Designing a minibinder against an Actinomycetes fucose-binding protein

The binder covers a largely nonpolar surface on its target, a fucose-binding protein from Actinomycetes. This surface consists of a helix near the target's N-terminus and the loops around it, with a few polar side chains and exposed backbone groups. The binder is a helical protein of 69 residues. All structures and effects on binding described here come from computer prediction, not from experiments.

Target sequence: MLKGIDPRLSPDLLFLLAQMGHGDRLALVDRNYPAESAGVPVVRMDAVDLISSLEAVLSVFPVDTFVEHPVAGMNHVDTPDVVPEVQTAAFDLVNRVEGRDVGIERIERFAFYAAARECFVVVITGEDRPYGCVMLTKGVL

Starting binder sequence: SRYADPSEDERRELRVQLAEIVRRPEFQEKHVRFALGEIRSVEEMIAGVEVTPDEERIFYLVLGPKFDQ

Here is the predicted structure of the unmutated complex.
């Protein structure tokens, strides 16, 4: 393990994260997400749930400060007005790590799929809960 | 070559292809060195690893611009 790098971050993921520029986005998704049709690179973090995956990524990933909503979550199809608990925990973690209230965009499920096809990378986590899907916009260091 | 000025769709496809190429275990340490800023050229990225001419071209098309900034 490298000093100062979270051991949950694989070499494949680190390589892609380092290639991302300001304003590029990544998606972190649950294990049932249809990632094979994403049309962008896919990395698996199957051993950890969404929150653990997000914690590891945020240890090296600056969340953007220039756009109004640098973080997004996928709405529940049947109850779109209710934020899934897994996403509430993810948004709270982002705020804690960033030390501020970051703007959240709530995206209808199929619009989330379309947005993910424009991401730099899709990270499949080991999350079992449905709607364990968030998207981050990379900032500057 | 036909990728001399790739479109956005072509760039996306090339990134997918590169991601597949670098899953080979010979690149594992190089991924980490790249992320740490220790690799400063495509030549360094592929040094000591056998790659085909087509694979080498993909490295230049995807990573070349990152090193020229």
């Amino acid at each position: 393990m490298l000093k100062g790098i979270d051991p949950r971050l694989s070499p494949d993921l680190l390589f892609l994260l380092a290639q991302m520029g300001h304003g590029d986005r990544l998606a972190l998704v649950d294990r049932n997400y249809p990632a094979e049709s994403a049309g962008v690179p896919v990395v698996r973090m199957d051993a950890v749930d969404l929150i653990s995956s997000l914690e590891a990524v945020l240890s090296v990933f600056p969340v953007d400060t220039f756009v109004e909503h640098p973080v997004a979550g996928m709405n529940h199809v049947d109850t779109p007005d209710v934020v899934p608990e897994v996403q509430t925990a993810a948004f709270d973690l982002v705020n804690r790590v960033e030390g501020r209230d970051v703007g959240i965009e709530r995206i209808e499920r199929f619009a989330f799929y379309a947005a993910a096809r424009e991401c730099f990378v899709v990270v499949i986590t080991g999350e079992d809960r449905p709607y364990g899907c968030v998207m981050l916009t990379k900032g500057v260091l | 070559s036909r990728y001399a000025d790739p479109s956005e769709d072509e760039r996306r496809e090339l990134r997918v292809q590169l991601a597949e190429i670098v899953r080979r275990p010979e690149f594992q340490e190089k991924h980490v060195r790249f992320a740490l800023g220790e690799i400063r050229s495509v030549e360094e990225m592929i040094a000591g690893v056998e790659v085909t001419p087509d694979e080498e071209r993909i490295f230049y098309l995807v990573l070349g611009p990152k090193f020229d900034q």

At the start, the binder's first helix lies against target V40, P41, F120 and F15. Its second helix covers target L2 and the stretch from P11 to Q19. The third helix reaches target F15, and the fourth meets both F15 and Q19. Every replacement is made in the binder, and each design is built from and compared with the baseline, meaning the best design so far.

1. What happens with Q to Y at position 28 and F to W at position 34? Result: Predicted binding is much weaker, and the starting design remains the baseline. Both positions lie in the second helix, where Q28 rests against target P11 and F34 against target F15, A18 and Q19. The new design cannot be placed reliably on the target, so its contacts are unknown. Both replacements add bulk and may crowd the target helix, but either one could be responsible.

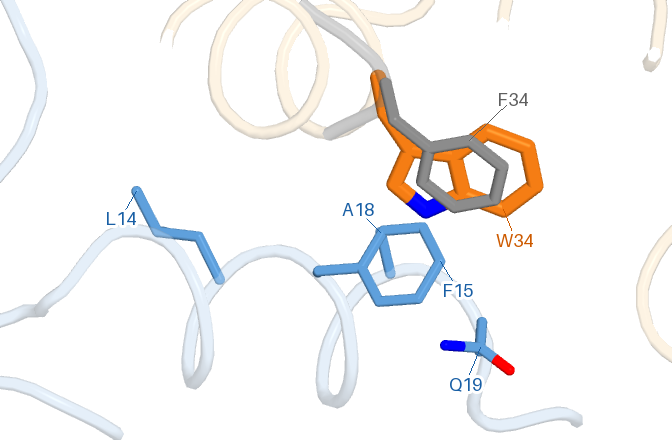
F to W at binder position 34 beside target L14, F15, A18 and Q19, with the old side chain in gray, the new one in orange and target residues in blue. The close-ups each come from a single predicted structure, whose polar contacts are dashed; the text goes by what most predictions agree on, which may be fewer bonds.

2. What does R to A at position 15 do? Result: The replacement is predicted to weaken binding greatly and is not kept. From the first helix, binder R15 lies against target P41 and F120 and forms a hydrogen bond to the F120 backbone. Arginine suits such a site because it combines a long packing surface with a tip that donates hydrogen bonds. Alanine has neither, which probably explains why no dependable bound arrangement emerges.

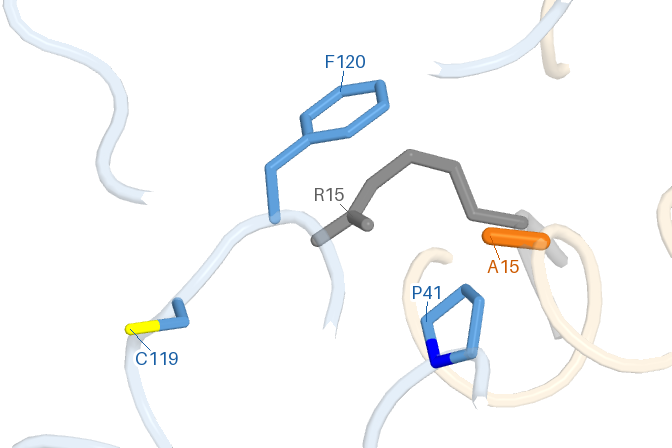
R to A at binder position 15, with target P41, C119 and F120.

3. How does V to S at position 16 fare? Result: It is computed to be highly unfavorable, so valine stays. Binder V16, in the first helix, sits against the nonpolar side chains of target V40 and P41. Serine only grazes these residues and target G39, and the neighboring binder R15 loses its packing on P41. A small polar side chain seems unable to cover this loop as valine does.

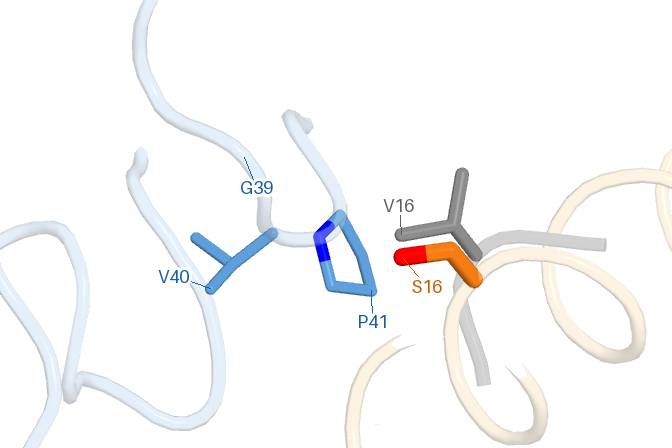
V to S at binder position 16, with target G39, V40 and P41.

4. What follows from V to L at position 22? Result: Predicted binding is far weaker, and the baseline is unchanged. Binder V22 touches the ring of target F15 from the first helix, whereas the leucine design has no trustworthy position on the target. Since both side chains are nonpolar, size or shape is the likely cause. Leucine reaches farther and may not fit among the other binder residues around that ring.

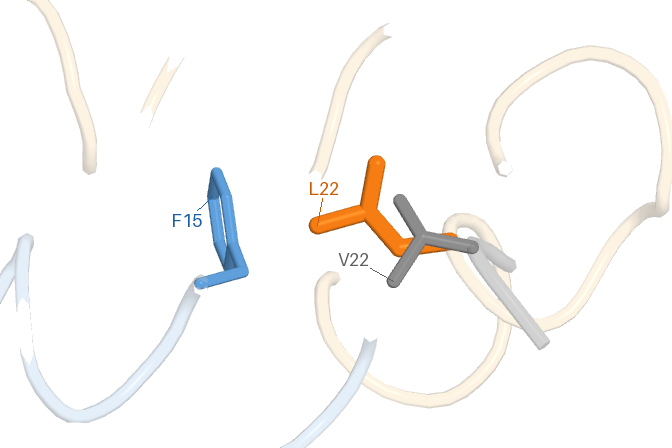
V to L at binder position 22, with target F15.

5. What is the effect of M to R at position 45? Result: This replacement is predicted to weaken binding sharply and is dropped. Binder M45 extends from the third helix to target F15, offering a flexible, nonpolar surface to the ring. With arginine, the complex is too uncertain for contacts to be read. A reasonable inference is that a charge is costly in this greasy cluster, where it would have to give up some of its surrounding water.

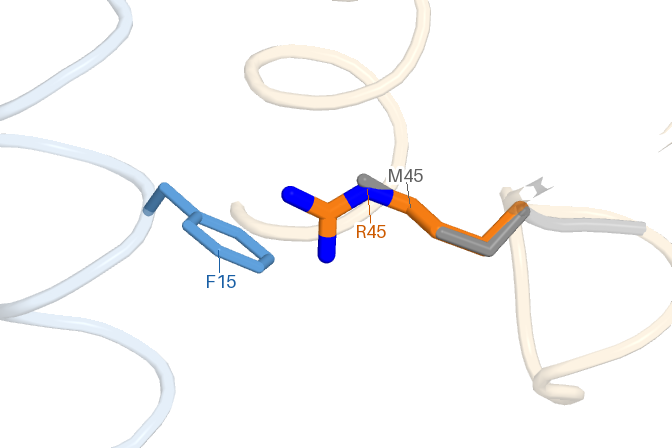
M to R at binder position 45, with target F15 and the variant superimposed on the earlier design's pose.

6. What comes of D to E at position 54? Result: Predicted binding is stronger, and the design with E54 becomes the baseline. This position in the fourth helix makes no lasting contact with the target before or after, so contacts do not explain the gain. Glutamate keeps the negative charge and generally suits helices better than aspartate, so it may steady the binder's own fold.

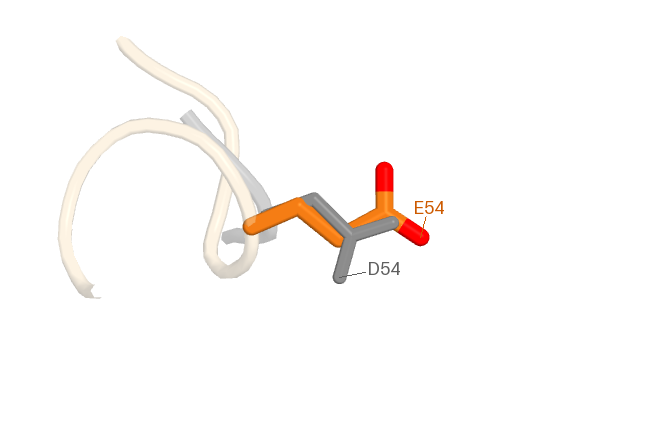
D to E at binder position 54, with no target residue near enough to be shown.

7. How do V to I at position 16 and V to A at position 62 fare together? Result: The pair is computed to be unfavorable, and neither replacement is carried forward. Binder I16 keeps valine's packing on target V40 and P41 and adds G39. In the fourth helix, binder V62 brushes target Q19, while A62 has no persistent contact. Wider contact with the loop therefore does not guarantee a better design, although the loss cannot be assigned to either replacement alone.

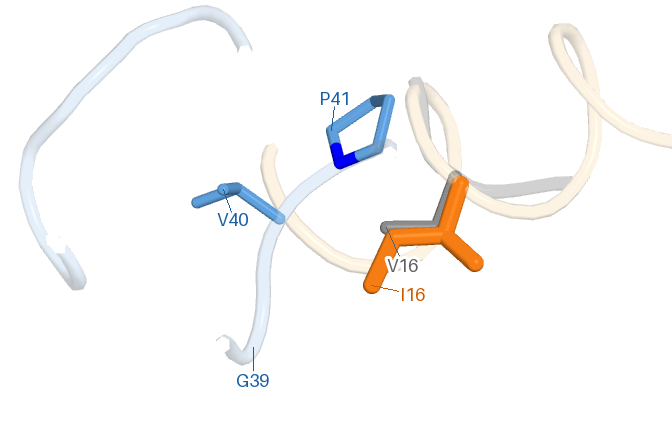
V to I at binder position 16, with target G39, V40 and P41.

8. What happens with A to L at position 35? Result: It is predicted to weaken binding greatly, so alanine is retained. Binder A35, in the second helix, sets its methyl group against target L14. Leucine would match that nonpolar chemistry, yet the design yields no reliable complex. The two helices probably approach so closely here that a larger side chain pushes them apart.

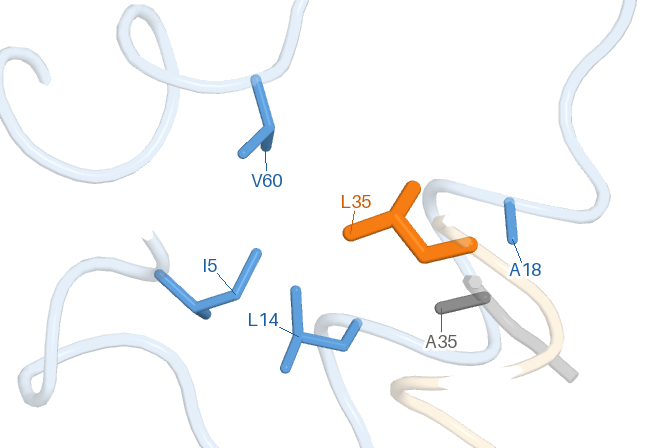
A to L at binder position 35, with target I5, L14, A18 and V60.

9. What do A to Q at position 19 and V to L at position 62 do? Result: Predicted binding is weaker, and the baseline stands. In the first helix, binder A19 rests on target P41, whereas the glutamine lies against target L16 and hydrogen bonds to the backbone of target D12. Binder L62 loses valine's faint contact with target Q19. Elsewhere, binder R12 gains packing on target E118 and binder K66 bonds to the backbone of target A18, but binder R15 loses its bond to the backbone of target F120. The new contacts may be worth less than those given up, though the two replacements cannot be judged separately.

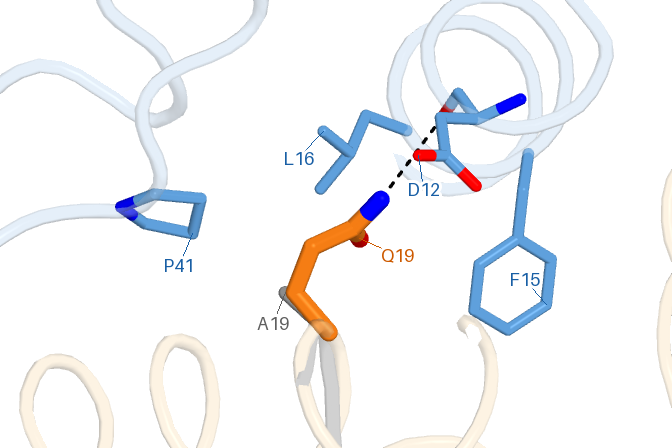
A to Q at binder position 19, with target D12, F15, L16 and P41.

10. What is the effect of L to I at position 18? Result: The replacement is computed to be strongly unfavorable and is discarded. Binder L18, in the first helix, packs against target F15, while isoleucine only skims target F15 and Q19. Binder V32 also loses contact with target P11, although binder K66 gains a hydrogen bond to the backbone of target A18. Leucine and isoleucine are the same size, which points to shape: branching next to the backbone apparently keeps isoleucine from meeting the ring as well.

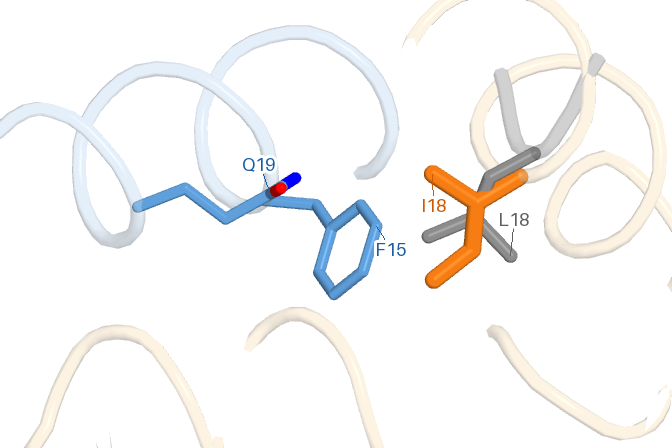
L to I at binder position 18, with target F15 and Q19.

11. What follows from R to W at position 12 and V to Q at position 32? Result: Predicted binding is much weaker, so both original residues stay. In the baseline, R12 of the first helix lies on target V40, and V32 of the second touches target L2 and P11. The new design has no dependable placement. A rigid tryptophan may fit the loop poorly, or a polar glutamine may be unsuited to valine's nonpolar partners; this design cannot distinguish the two.

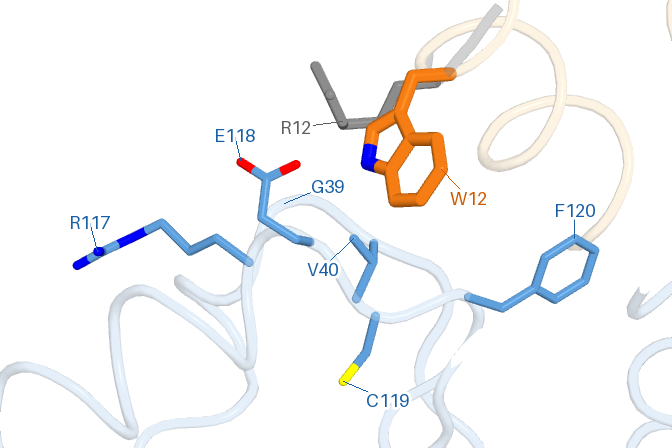
R to W at binder position 12, with target G39, V40, R117, E118, C119 and F120.

12. What comes of R to W at position 15 and L to R at position 63? Result: Together they are predicted to weaken binding severely, and neither is kept. Binder R15 normally packs against target P41 and F120, while L63 in the fourth helix meets target F15 and Q19. The new contacts cannot be established. Tryptophan lacks arginine's flexible, charged tip, and R63 would bring a charge near the target ring. Design 2 suggests that losing R15 could be enough, but R63 may contribute.

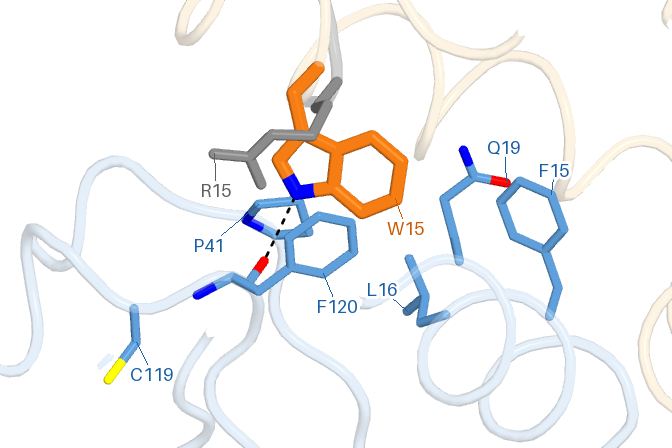
R to W at binder position 15, with target F15, L16, Q19, P41, C119 and F120.

13. How does L to Q at position 63 fare? Result: Predicted binding is about the same, and the baseline keeps leucine. Glutamine makes only glancing contact with target F15 and Q19, where leucine packs. Binder H31 loses its hydrogen bond to the backbone of target P11, along with its bond and packing to target D12. In exchange, binder L36 reaches target I5, binder V62 forms a backbone hydrogen bond with target Q19, and binder K66 bonds to the backbone of target A18. These gains and losses may roughly cancel.

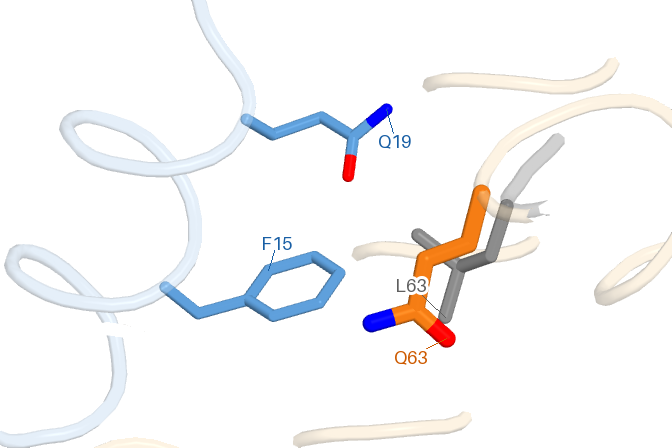
L to Q at binder position 63, with target F15 and Q19.

14. What happens with V to I at position 16 and Q to N at position 28? Result: The combination is computed to be highly unfavorable and is set aside. Binder I16 retains contact with target V40 and P41. In the current baseline, Q28 touches target P11 and hydrogen bonds to target D12; the shorter asparagine keeps only the P11 contact. Binder H31 also loses its bond to D12, and binder V32 its packing on P11. A loosened second helix is a plausible cause, but I16 is not tested alone and may share the blame.

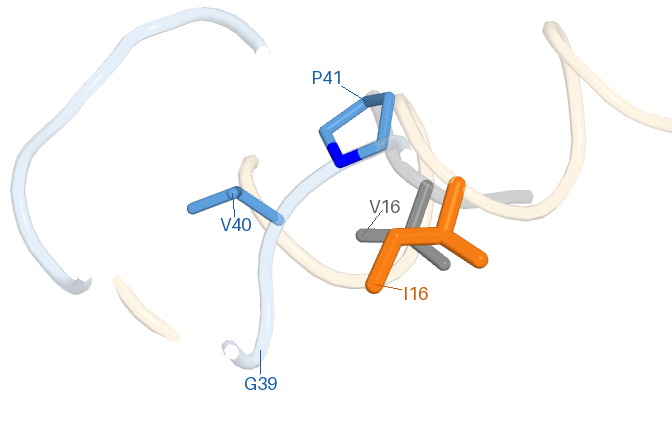
V to I at binder position 16, with target G39, V40 and P41.

15. What do D to E at position 9 and H to K at position 31 do? Result: They are predicted to strengthen binding greatly, and both join E54 in the new baseline. Position 9, in the first helix, has no lasting target contact with either residue. In the second helix, H31 packs against target P11, D12 and F15 and hydrogen bonds to D12 and the P11 backbone. K31 still lies along P11 and F15 but forms a salt bridge with D12, and binder L36 gains contact with target I5. Lysine's nonpolar stem and positive tip seem well matched to an acid bordered by nonpolar rings. E9 may also help, perhaps by stabilizing its helix, so the credit belongs to the pair.

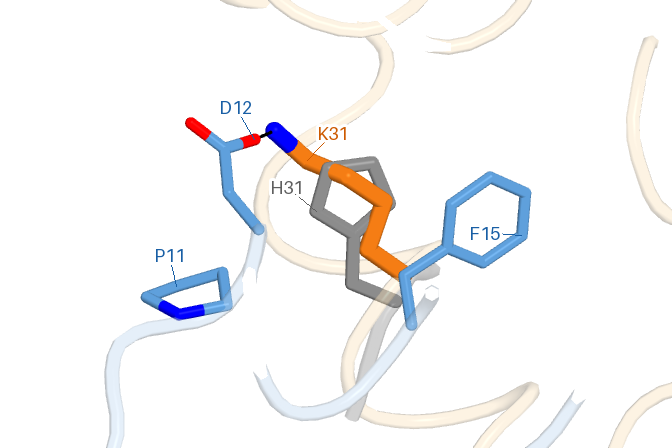
H to K at binder position 31, with target P11, D12 and F15.

16. What is the effect of K to Y at position 31 and L to I at position 36? Result: Predicted binding is far weaker, and the baseline holds. No reliable complex is obtained for these two replacements in the second helix. Tyrosine is bulky and uncharged, so it cannot reproduce lysine's salt bridge with target D12, while isoleucine may meet target I5 less well than leucine does. Either or both could account for the loss.

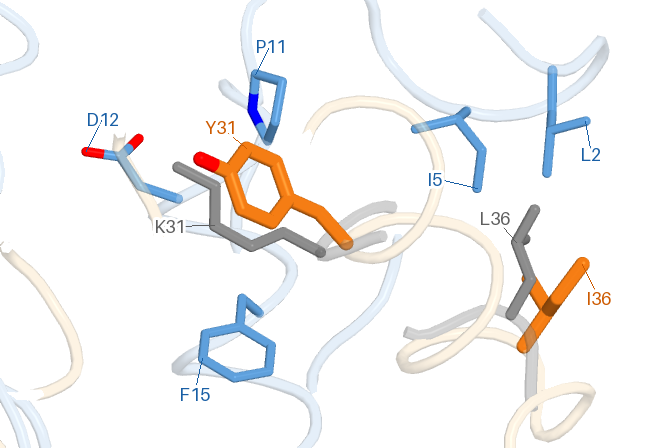
K to Y at binder position 31 and L to I at position 36, with target L2, I5, P11, D12 and F15.

The best design overall is design 15, which carries D to E at position 9, H to K at position 31 and D to E at position 54. Its predicted binding is much stronger than that of the starting design, and its interface is modelled with confidence.

Final binder sequence: SRYADPSEEERRELRVQLAEIVRRPEFQEKKVRFALGEIRSVEEMIAGVEVTPEEERIFYLVLGPKFDQ

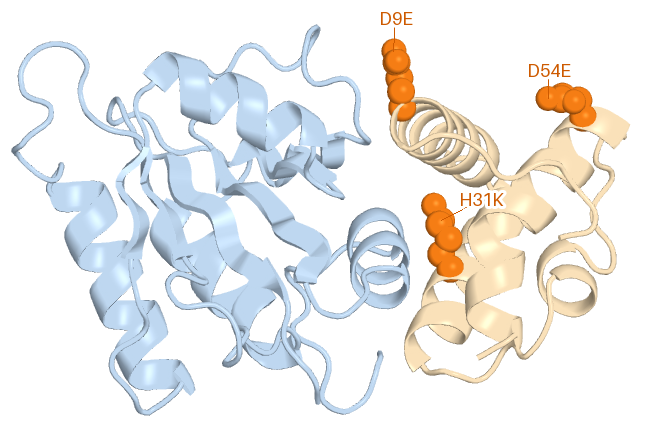
The whole final complex, with the target in pale blue, the binder in pale orange and the side chains that differ from the start as orange spheres.

The predictions favor a closely fitted nonpolar cover over target F15, formed by binder L18, V22, F34, M45 and L63. Beside it, they favor a small alanine at binder position 35 against target L14, and a lysine at position 31 that can pair with target D12, a gain seen together with E9. Nonpolar V32 and L36 of the binder extend the interface over target L2, P11 and I5, while binder K66 bonds to the backbone of target Q19.

At target V40 and P41, the favored binder has compact nonpolar residues, V16 and A19, along with R12. It also keeps R15, which packs against the target and reaches its backbone, at C119 in the final model. Away from the interface, glutamate is preferred to aspartate at binder position 54.

The predictions argue against stripping the side chain at binder position 15, putting a small polar residue at 16, changing the branching at 18, enlarging 22 or 35, or placing a positive charge at 45. Position 63 tolerates glutamine, but elsewhere around target F15 even a modest change in nonpolar shape can carry a large predicted cost.